# Mutations in a minibinder designed against a NusG-like domain

The target was a Bacteroidales protein containing a NusG-like N-terminal domain. Its site comprised a helical face of nonpolar and charged residues, together with neighbouring strands and loops.

Target sequence: MGVDDAVGVPKKNWYVAIVNSRHEKTVGDKLQKINLESYVATQKEMRVWSNGRRKLIDRVVITGVVFVRCTETERRNIVKLPYINRFMVNRTADSGSLNRPVAVINDLEIARLKFMLGQTEHPVEINPTAFRVKDNVRVIRGSLRGLEGEIRENSDGTHTLVVSLSLLGGATVFIEPQDVEKIG

Starting binder sequence: QPVNWSDETARIRLGDTMAALDRAIRAGPLTAAQIRELKRLFTQISGNEKFKDIAEALIRYLD

Folding the sequences together gives this model.
Amino acid sequence: MGVDDAVGVPKKNWYVAIVNSRHEKTVGDKLQKINLESYVATQKEMRVWSNGRRKLIDRVVITGVVFVRCTETERRNIVKLPYINRFMVNRTADSGSLNRPVAVINDLEIARLKFMLGQTEHPVEINPTAFRVKDNVRVIRGSLRGLEGEIRENSDGTHTLVVSLSLLGGATVFIEPQDVEKIG
Amino acid sequence: QPVNWSDETARIRLGDTMAALDRAIRAGPLTAAQIRELKRLFTQISGNEKFKDIAEALIRYLD
């Protein structure tokens, strides 16, 4: 770490803003209007109404969450905004009297989530409890080819690919076991 | 130099390059040569509009 790092451009991180349910997209838009990069995790879903009409919607996958890429100073300023309730903190870390560590997601994890949500038509779910999984795998076939995660065999014999989201748990989706290979 | 690949080709290249990045991270700290090669590959992918956002974020991750 050189002296330039100490006085250079402040570091930006992805923070997890907790917002009111059903307001995620609106908050994301408001943050972008103040020149802050935001991400609302959505997945396209074909919805069929009782009148037979079909419409492609963007389903919010992580209810009440907007990811915000900003500096720590910017985060402290925007937490005061009326549409941000709080930022997620690291539950297991307790620095005591000095600082409360906020949760941070890196760019790679965000990129993996965006890729996963954009390429599969199978519903992706966010499971807050960490999976206990058998094997690390890489997807070798299909629209998620290249994605890495952990595989879980469900009680009904189906399989789930789990991509870690750190403190948020894991993003899970149905996967065929022949479409993955074990790594490590 | 960005490449104007089809969506299918860009998706395959992005997935494979992400896998290569994951393997490199698992093996240890990234070398300058690894960073340079991965940035080159993600830069090519950034020529596809569907995946440009993801590719640019991964280039930023390598900075």
């Amino acid at each position: 770490m050189g002296v330039d790092d100490a006085v250079g451009v402040p570091k930006k991180n992805w923070y997890v803003a907790i917002v009111n349910s059903r307001h995620e997209k609106t908050v994301g838009d408001k943050l972008q209007k103040i020149n802050l990069e935001s991400y609302v995790a959505t997945q396209k879903e074909m919805r069929v109404w009782s009148n037979g009409r079909r419409k492609l919607i963007d389903r919010v996958v992580i209810t009440g969450v907007v990811f915000v890429r900003c500096t720590e100073t910017e985060r402290r300023n925007i937490v005061k905004l009326p549409y941000i309730n709080r930022f997620m903190v690291n539950r297991t870390a307790d620095s005591g009297s000095l600082n409360r560590p906020v949760a941070v997601i890196n760019d790679l994890e965000i990129a993996r989530l965006k890729f996963m949500l954009g390429q599969t038509e199978h519903p992706v779910e966010i499971n807050p409890t960490a999976f206990r999984v058998k094997d690390n795998v890489r997807v070798i076939r299909g629209s998620l080819r290249g994605l890495e995660g952990e595989i879980r065999e469900n009680s009904d014999g189906t399989h789930t690919l789990v991509v870690s989201l750190s403190l948020l748990g894991g993003a899970t989706v149905f996967i065929e076991p022949q479409d993955v290979e074990k790594i490590g | 130099q960005p490449v104007n690949w089809s969506d299918e080709t860009a998706r395959i290249r992005l997935g494979d390059t992400m896998a290569a990045l994951d393997r490199a991270i698992r093996a240890g700290p990234l070398t300058a040569a690894q960073i340079r090669e991965l940035k080159r590959l993600f830069t090519q992918i950034s020529g596809n509009e569907k995946f440009k956002d993801i590719a640019e974020a991964l280039i930023r991750y390598l900075d």

The 63-residue binder met this site with its first and third helices. Its nonpolar side chains covered target Leu108, Ala111 and Phe115, with salt bridges nearby. Each variant was compared with the parent sequence, meaning the best design at that point. All structures and outcomes were computed predictions of the interface, not measurements.

## 1. Leu58 to His

Mutating Leu58 to His made predicted binding far weaker. In the binder's third helix, the leucine had rested against target Leu108 and Ala111; with histidine, the binder could not be placed reliably. A polar ring probably suited this nonpolar patch poorly.

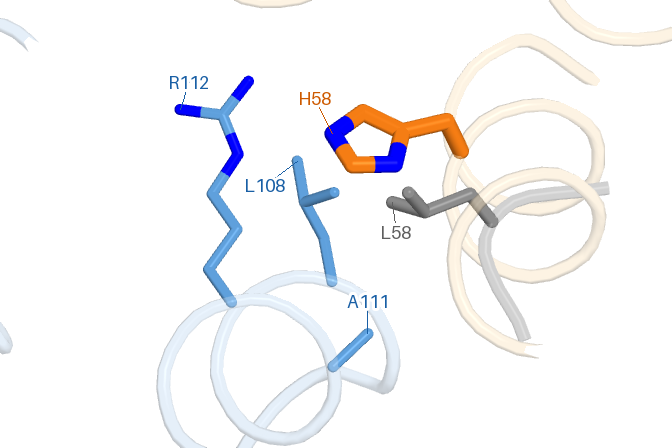
Binder Leu58 (gray) to His (orange), with target Leu108, Ala111 and Arg112 (blue). Dashes in these pictures mark polar contacts in a single prediction; a bond that most other predictions lack is treated as absent in the text.

## 2. Glu56 to Arg

Changing Glu56 to Arg left the ranking essentially unchanged, and the parent sequence was retained. Neither side chain at this third-helix position made lasting contact with the target, which may explain the tolerance, although binder Asp53 lost its salt bridge to target Lys114.

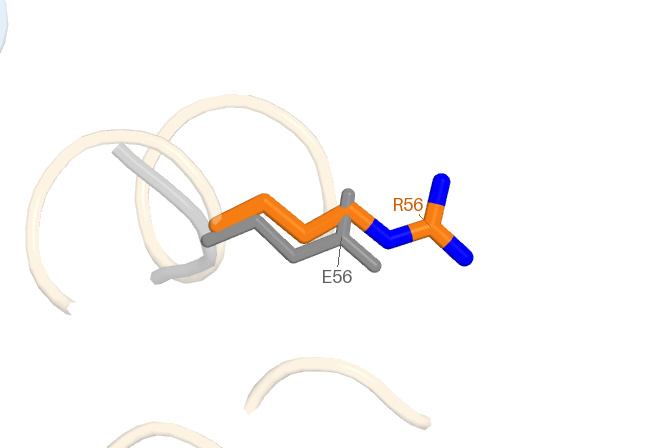
Binder Glu56 to Arg, with no target residue close enough to show.

## 3. Asp22 to Asn

The first-helix mutation Asp22 to Asn was predicted to be neutral and was not kept. A hydrogen bond replaced the salt bridge to target Arg112, and a negative charge beside target Glu148 disappeared. Reduced attraction and relieved repulsion may have cancelled out.

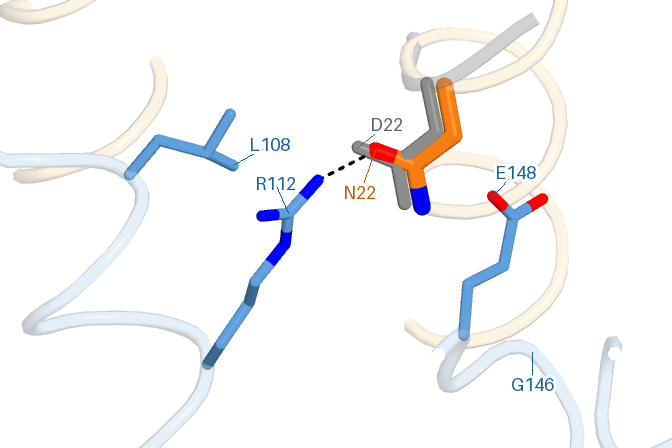
Binder Asp22 to Asn, with target Arg112 and Glu148.

## 4. Arg26 to Ser

Arg26 to Ser ranked about level with the parent sequence, which stayed in place. The short serine gave up the first helix's salt bridge to target Glu148, suggesting that this pairing contributed little overall.

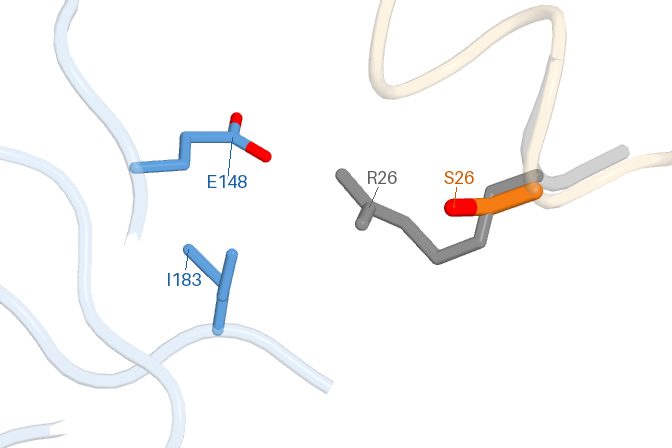
Binder Arg26 to Ser, with target Glu148 and Ile183.

## 5. Leu30 to Pro and Leu41 to Gln

Together, Leu30 to Pro and Leu41 to Gln gave a predicted gain, and both were carried forward. Neither position 30, in a loop, nor position 41, in the second helix, steadily touched the target before or after. The contacts did not explain the gain, and neither mutation was tested alone.

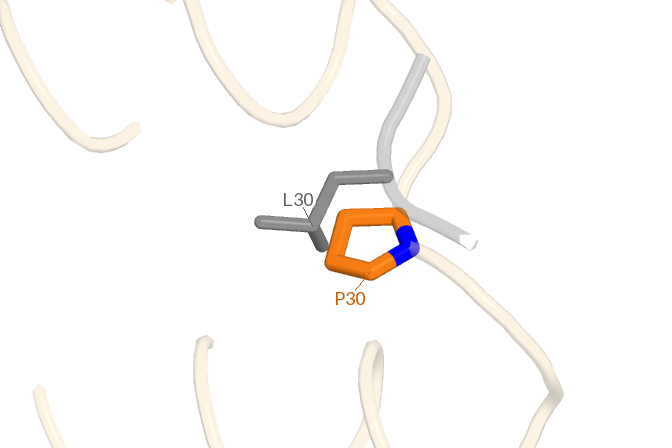
Binder Leu30 to Pro, with no target residue close enough to show.

## 6. Asp16 to Thr

Asp16 to Thr was predicted to weaken binding. The first-helix aspartate had paired with target Arg145, whereas threonine only grazed target Gly146. Binder Ile54 also lost contact with target Phe115. New packing elsewhere in the first helix apparently did not offset these losses.

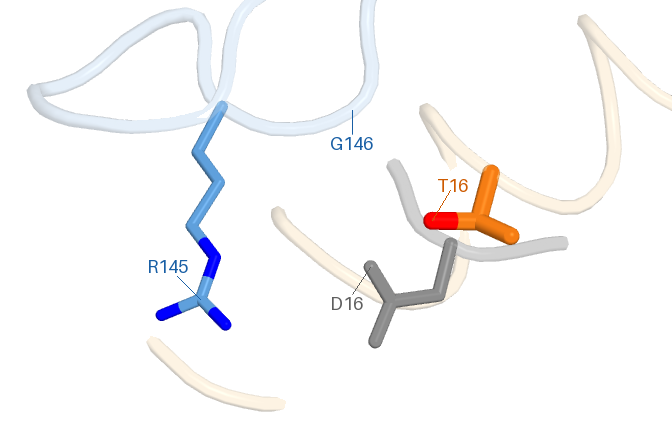
Binder Asp16 to Thr, with target Arg145 and Gly146.

## 7. Arg26 to Ile and Arg60 to Gln

Combining Arg26 to Ile with Arg60 to Gln caused a large predicted loss. Position 26 lost its salt bridge to target Glu148, while position 60, in the third helix, lost those to target Glu37 and Asp107. The earlier tolerance of serine at 26 hinted that position 60 mattered more, but the isoleucine could also have contributed.

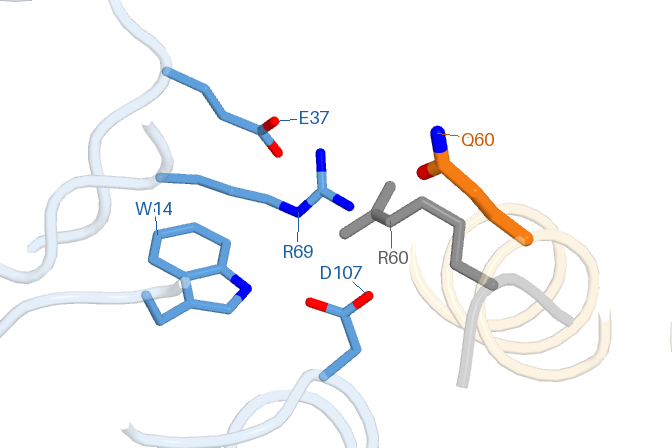
Binder Arg60 to Gln, with target Glu37, Arg69 and Asp107.

## 8. Asp22 to Asn and Arg60 to Ile

The variant carrying Asp22 to Asn and Arg60 to Ile ranked far lower. No dependable bound arrangement emerged. Because Asn22 alone had been neutral in an earlier parent sequence, the likelier cause was Ile60, which could not form salt bridges with target Glu37 and Asp107, though a joint effect remained possible.

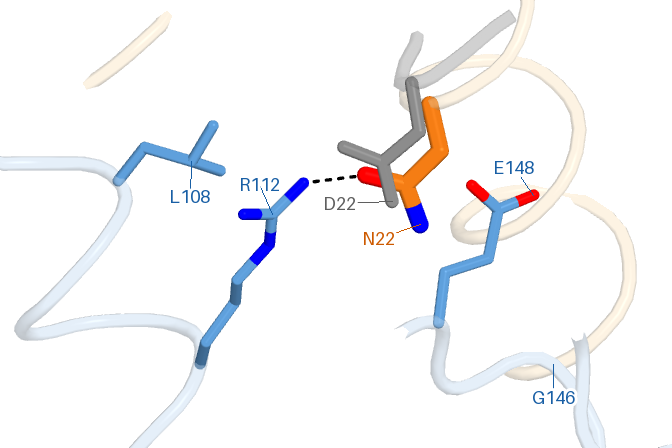
Binder Asp22 to Asn, with target Leu108, Arg112, Gly146 and Glu148.

## 9. Ala19 to Asn

With Ala19 changed to Asn, predicted binding was weaker. The first-helix alanine had lain against target Gly146. Asparagine hydrogen-bonded to that residue's backbone and to target Arg112 and Glu148, but the binder shifted and its Asp16 lost the salt bridge to target Arg145. Accommodating the larger side chain seemed to cost more than the new bonds returned.

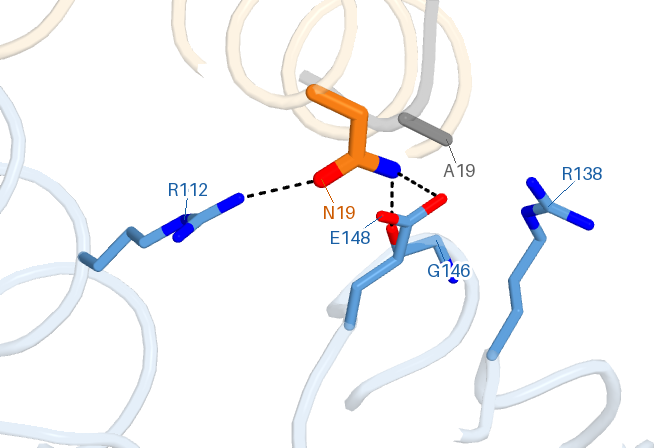
Binder Ala19 to Asn, with target Arg112, Gly146 and Glu148.

## 10. Ile54 to Leu and Arg60 to Lys

Ile54 to Leu and Arg60 to Lys, both in the third helix, were together expected to hurt binding. Leucine preserved the contacts with target Ala111, Lys114 and Phe115. Lysine lost both of arginine's salt bridges yet remained near the positive target Arg69. Charge alone may not have replaced arginine's long, forked side chain, although the two mutations were not separated.

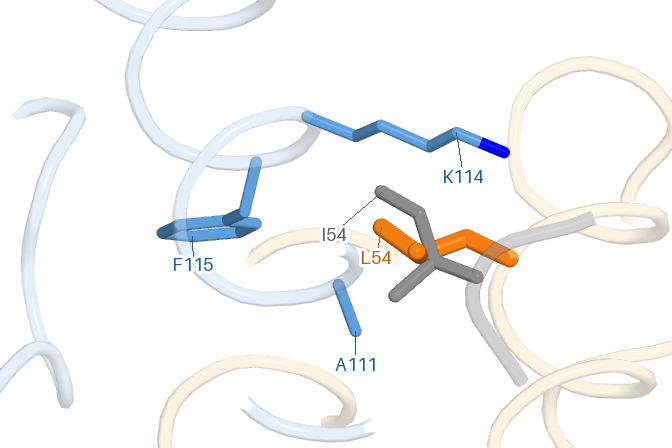
Binder Ile54 to Leu, with target Ala111, Lys114 and Phe115.

## 11. Arg60 to Asn

On its own, Arg60 to Asn produced a predicted loss. The short, neutral side chain only brushed target Arg69 and Asp107, and the salt bridges to target Glu37 and Asp107 vanished, as did that between binder Asp53 and target Lys114. This variant most directly supported a need for arginine's reach and charge.

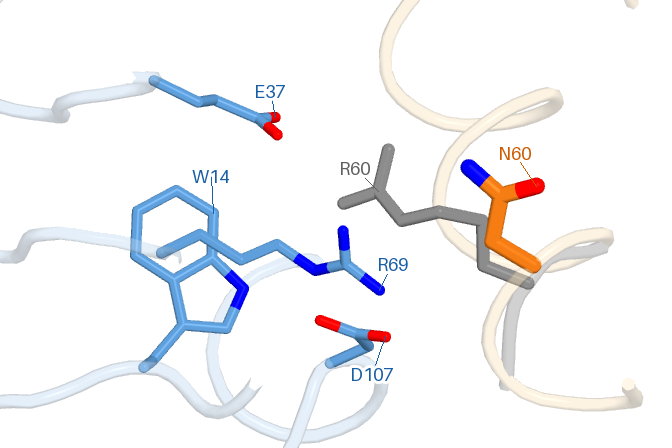
Binder Arg60 to Asn, with target Glu37, Arg69 and Asp107.

## 12. Ala57 to Asp

Ala57 to Asp was predicted to strengthen binding and entered the parent sequence. The third-helix alanine had scarcely reached target Asp107, whereas aspartate formed a salt bridge with target Lys114. Binder Arg26 also gained contact with target Ile183. These additions apparently outweighed repulsion from target Glu37 and Asp107.

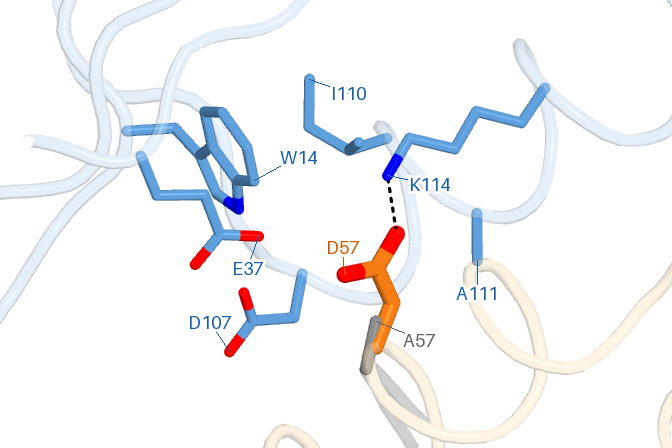
Binder Ala57 to Asp, with target Glu37, Asp107 and Lys114.

## 13. Leu58 to Gln

Leu58 to Gln ranked far below the parent sequence. As with histidine, the binder had no trustworthy placement. Both a rigid and a flexible polar residue had now fared badly, suggesting that target Leu108 and Ala111 needed a nonpolar partner.

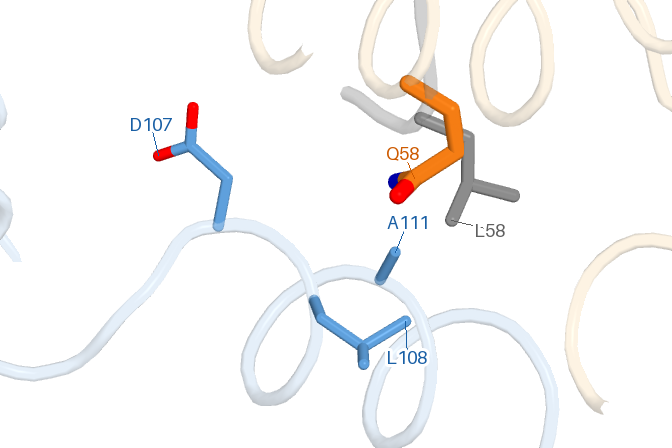
Binder Leu58 to Gln, with target Asp107, Leu108 and Ala111.

## 14. Met18 to Phe

Changing Met18 to Phe brought a large predicted loss. The ring retained the first-helix methionine's contacts with target Arg112 and Phe115 and added target Leu108 and Ala111, so the contacts alone did not explain the result. A rigid ring may have crowded a space that flexible methionine fitted comfortably.

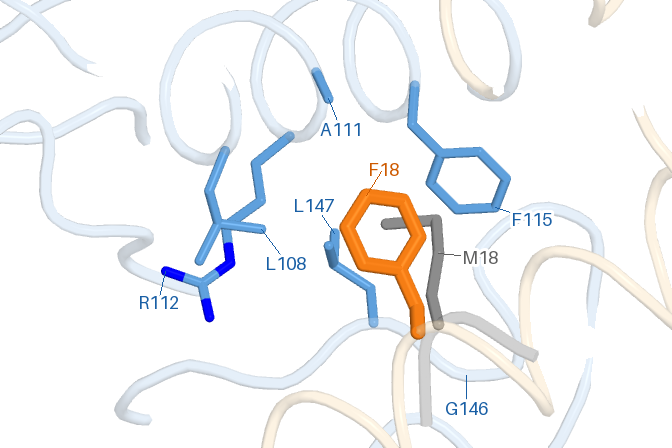
Binder Met18 to Phe, with target Leu108, Ala111, Arg112 and Phe115.

## 15. Asp57 to His

Asp57 to His ranked higher and was carried forward. Histidine gave up the salt bridge to target Lys114 but hydrogen-bonded to target Asp107 and Lys114, packing against both and against target Trp14 and Ile110. It probably filled this mixed polar and nonpolar surface better than alanine or aspartate, while removing aspartate's repulsion from the nearby acids.

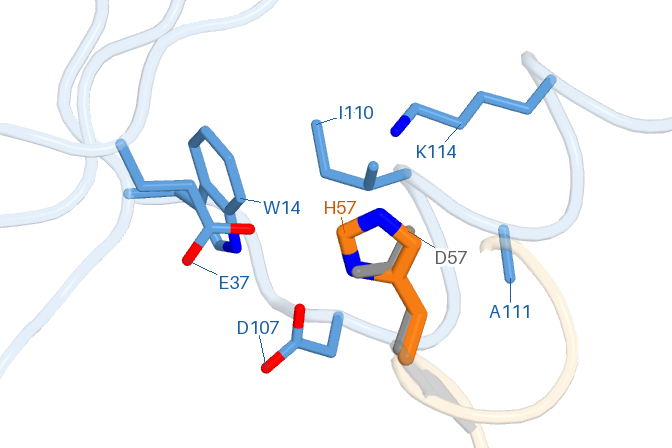
Binder Asp57 to His, with target Trp14, Asp107, Ile110 and Lys114.

## 16. Arg11 to His

Arg11 to His, in the first helix, weakened predicted binding. Histidine still touched target Phe115 and Ser143, and the backbone hydrogen bond moved from target Gly142 to Ser143. However, both this position and binder Phe51 lost contact with target Gln119, suggesting that arginine's length helped span this part of the site.

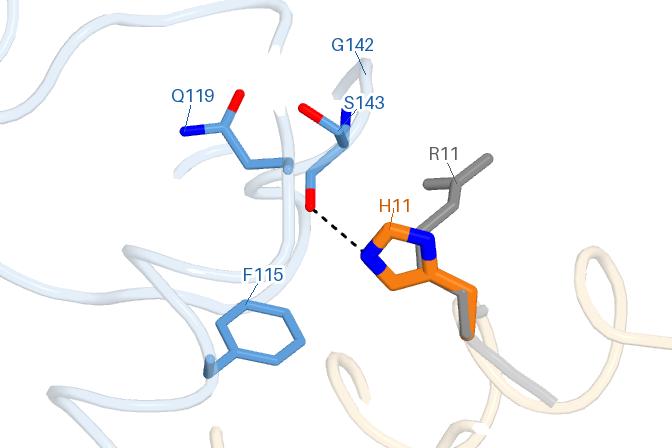
Binder Arg11 to His, with target Phe115, Gln119, Gly142 and Ser143.

## 17. Leu21 to Phe

Leu21 to Phe was expected to hurt binding severely. The first-helix leucine had made only glancing contact with target Leu108, yet the variant could not be positioned with confidence. So slight a contact did not account for the loss; the ring may have crowded the interface or the binder's own core.

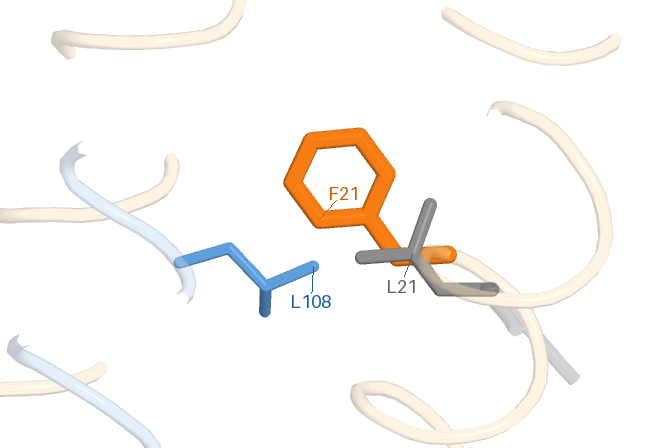
Binder Leu21 to Phe, with target Leu108.

## 18. Ala19 to Glu

After mutation of Ala19 to Glu, predicted binding was much weaker. Instead of resting on target Gly146, the new residue paired with target Arg112 and hydrogen-bonded to the backbone of target Glu148, close to that residue's negative charge. Binder Arg26 lost its salt bridge to the same glutamate. As with asparagine, size was a plausible problem, here compounded by repulsion.

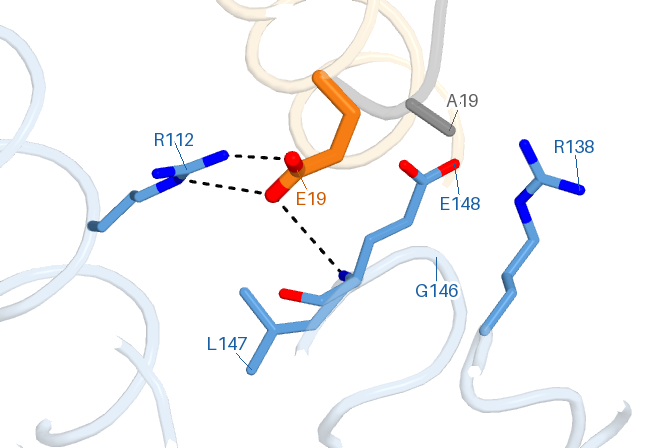
Binder Ala19 to Glu, with target Arg112, Gly146 and Glu148.

## Final design and preferences of the site

The best design was variant 15, which combined Leu30 to Pro, Leu41 to Gln and Ala57 to His, the last reached by way of aspartate. It ranked far above the start, and its interface was predicted with confidence.

Final binder sequence: QPVNWSDETARIRLGDTMAALDRAIRAGPPTAAQIRELKRQFTQISGNEKFKDIAEHLIRYLD

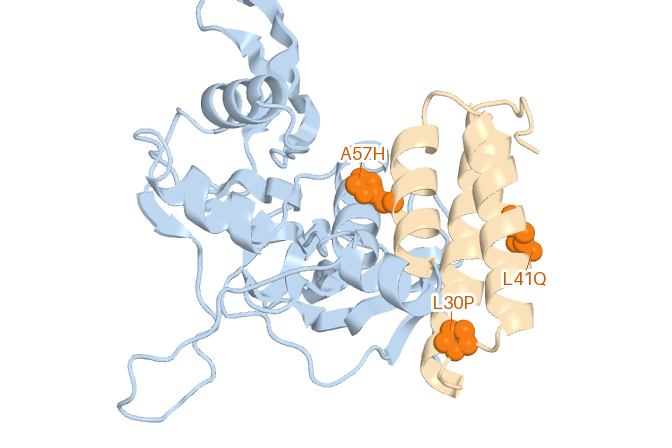
The final complex, with the target pale blue, the binder pale orange and side chains differing from the start as orange spheres.

The predictions favored a nonpolar centre, with binder Leu14, Met18, Ile54 and Leu58 covering target Leu108, Ala111 and Phe115. Around it, they favored a long arginine at binder position 11, an acid at 16 facing target Arg145, a histidine at 57 that both packed and hydrogen-bonded, and an arginine at 60 bridging target Glu37 and Asp107. Binder positions 22, 26 and 56 each tolerated a change of charge.

The predictions disfavored polar residues at binder position 58, phenylalanine at 18 or 21, and larger polar replacements for Ala19. At positions 18 and 19, a side chain that fitted the available space appeared to matter more than one that made additional contacts.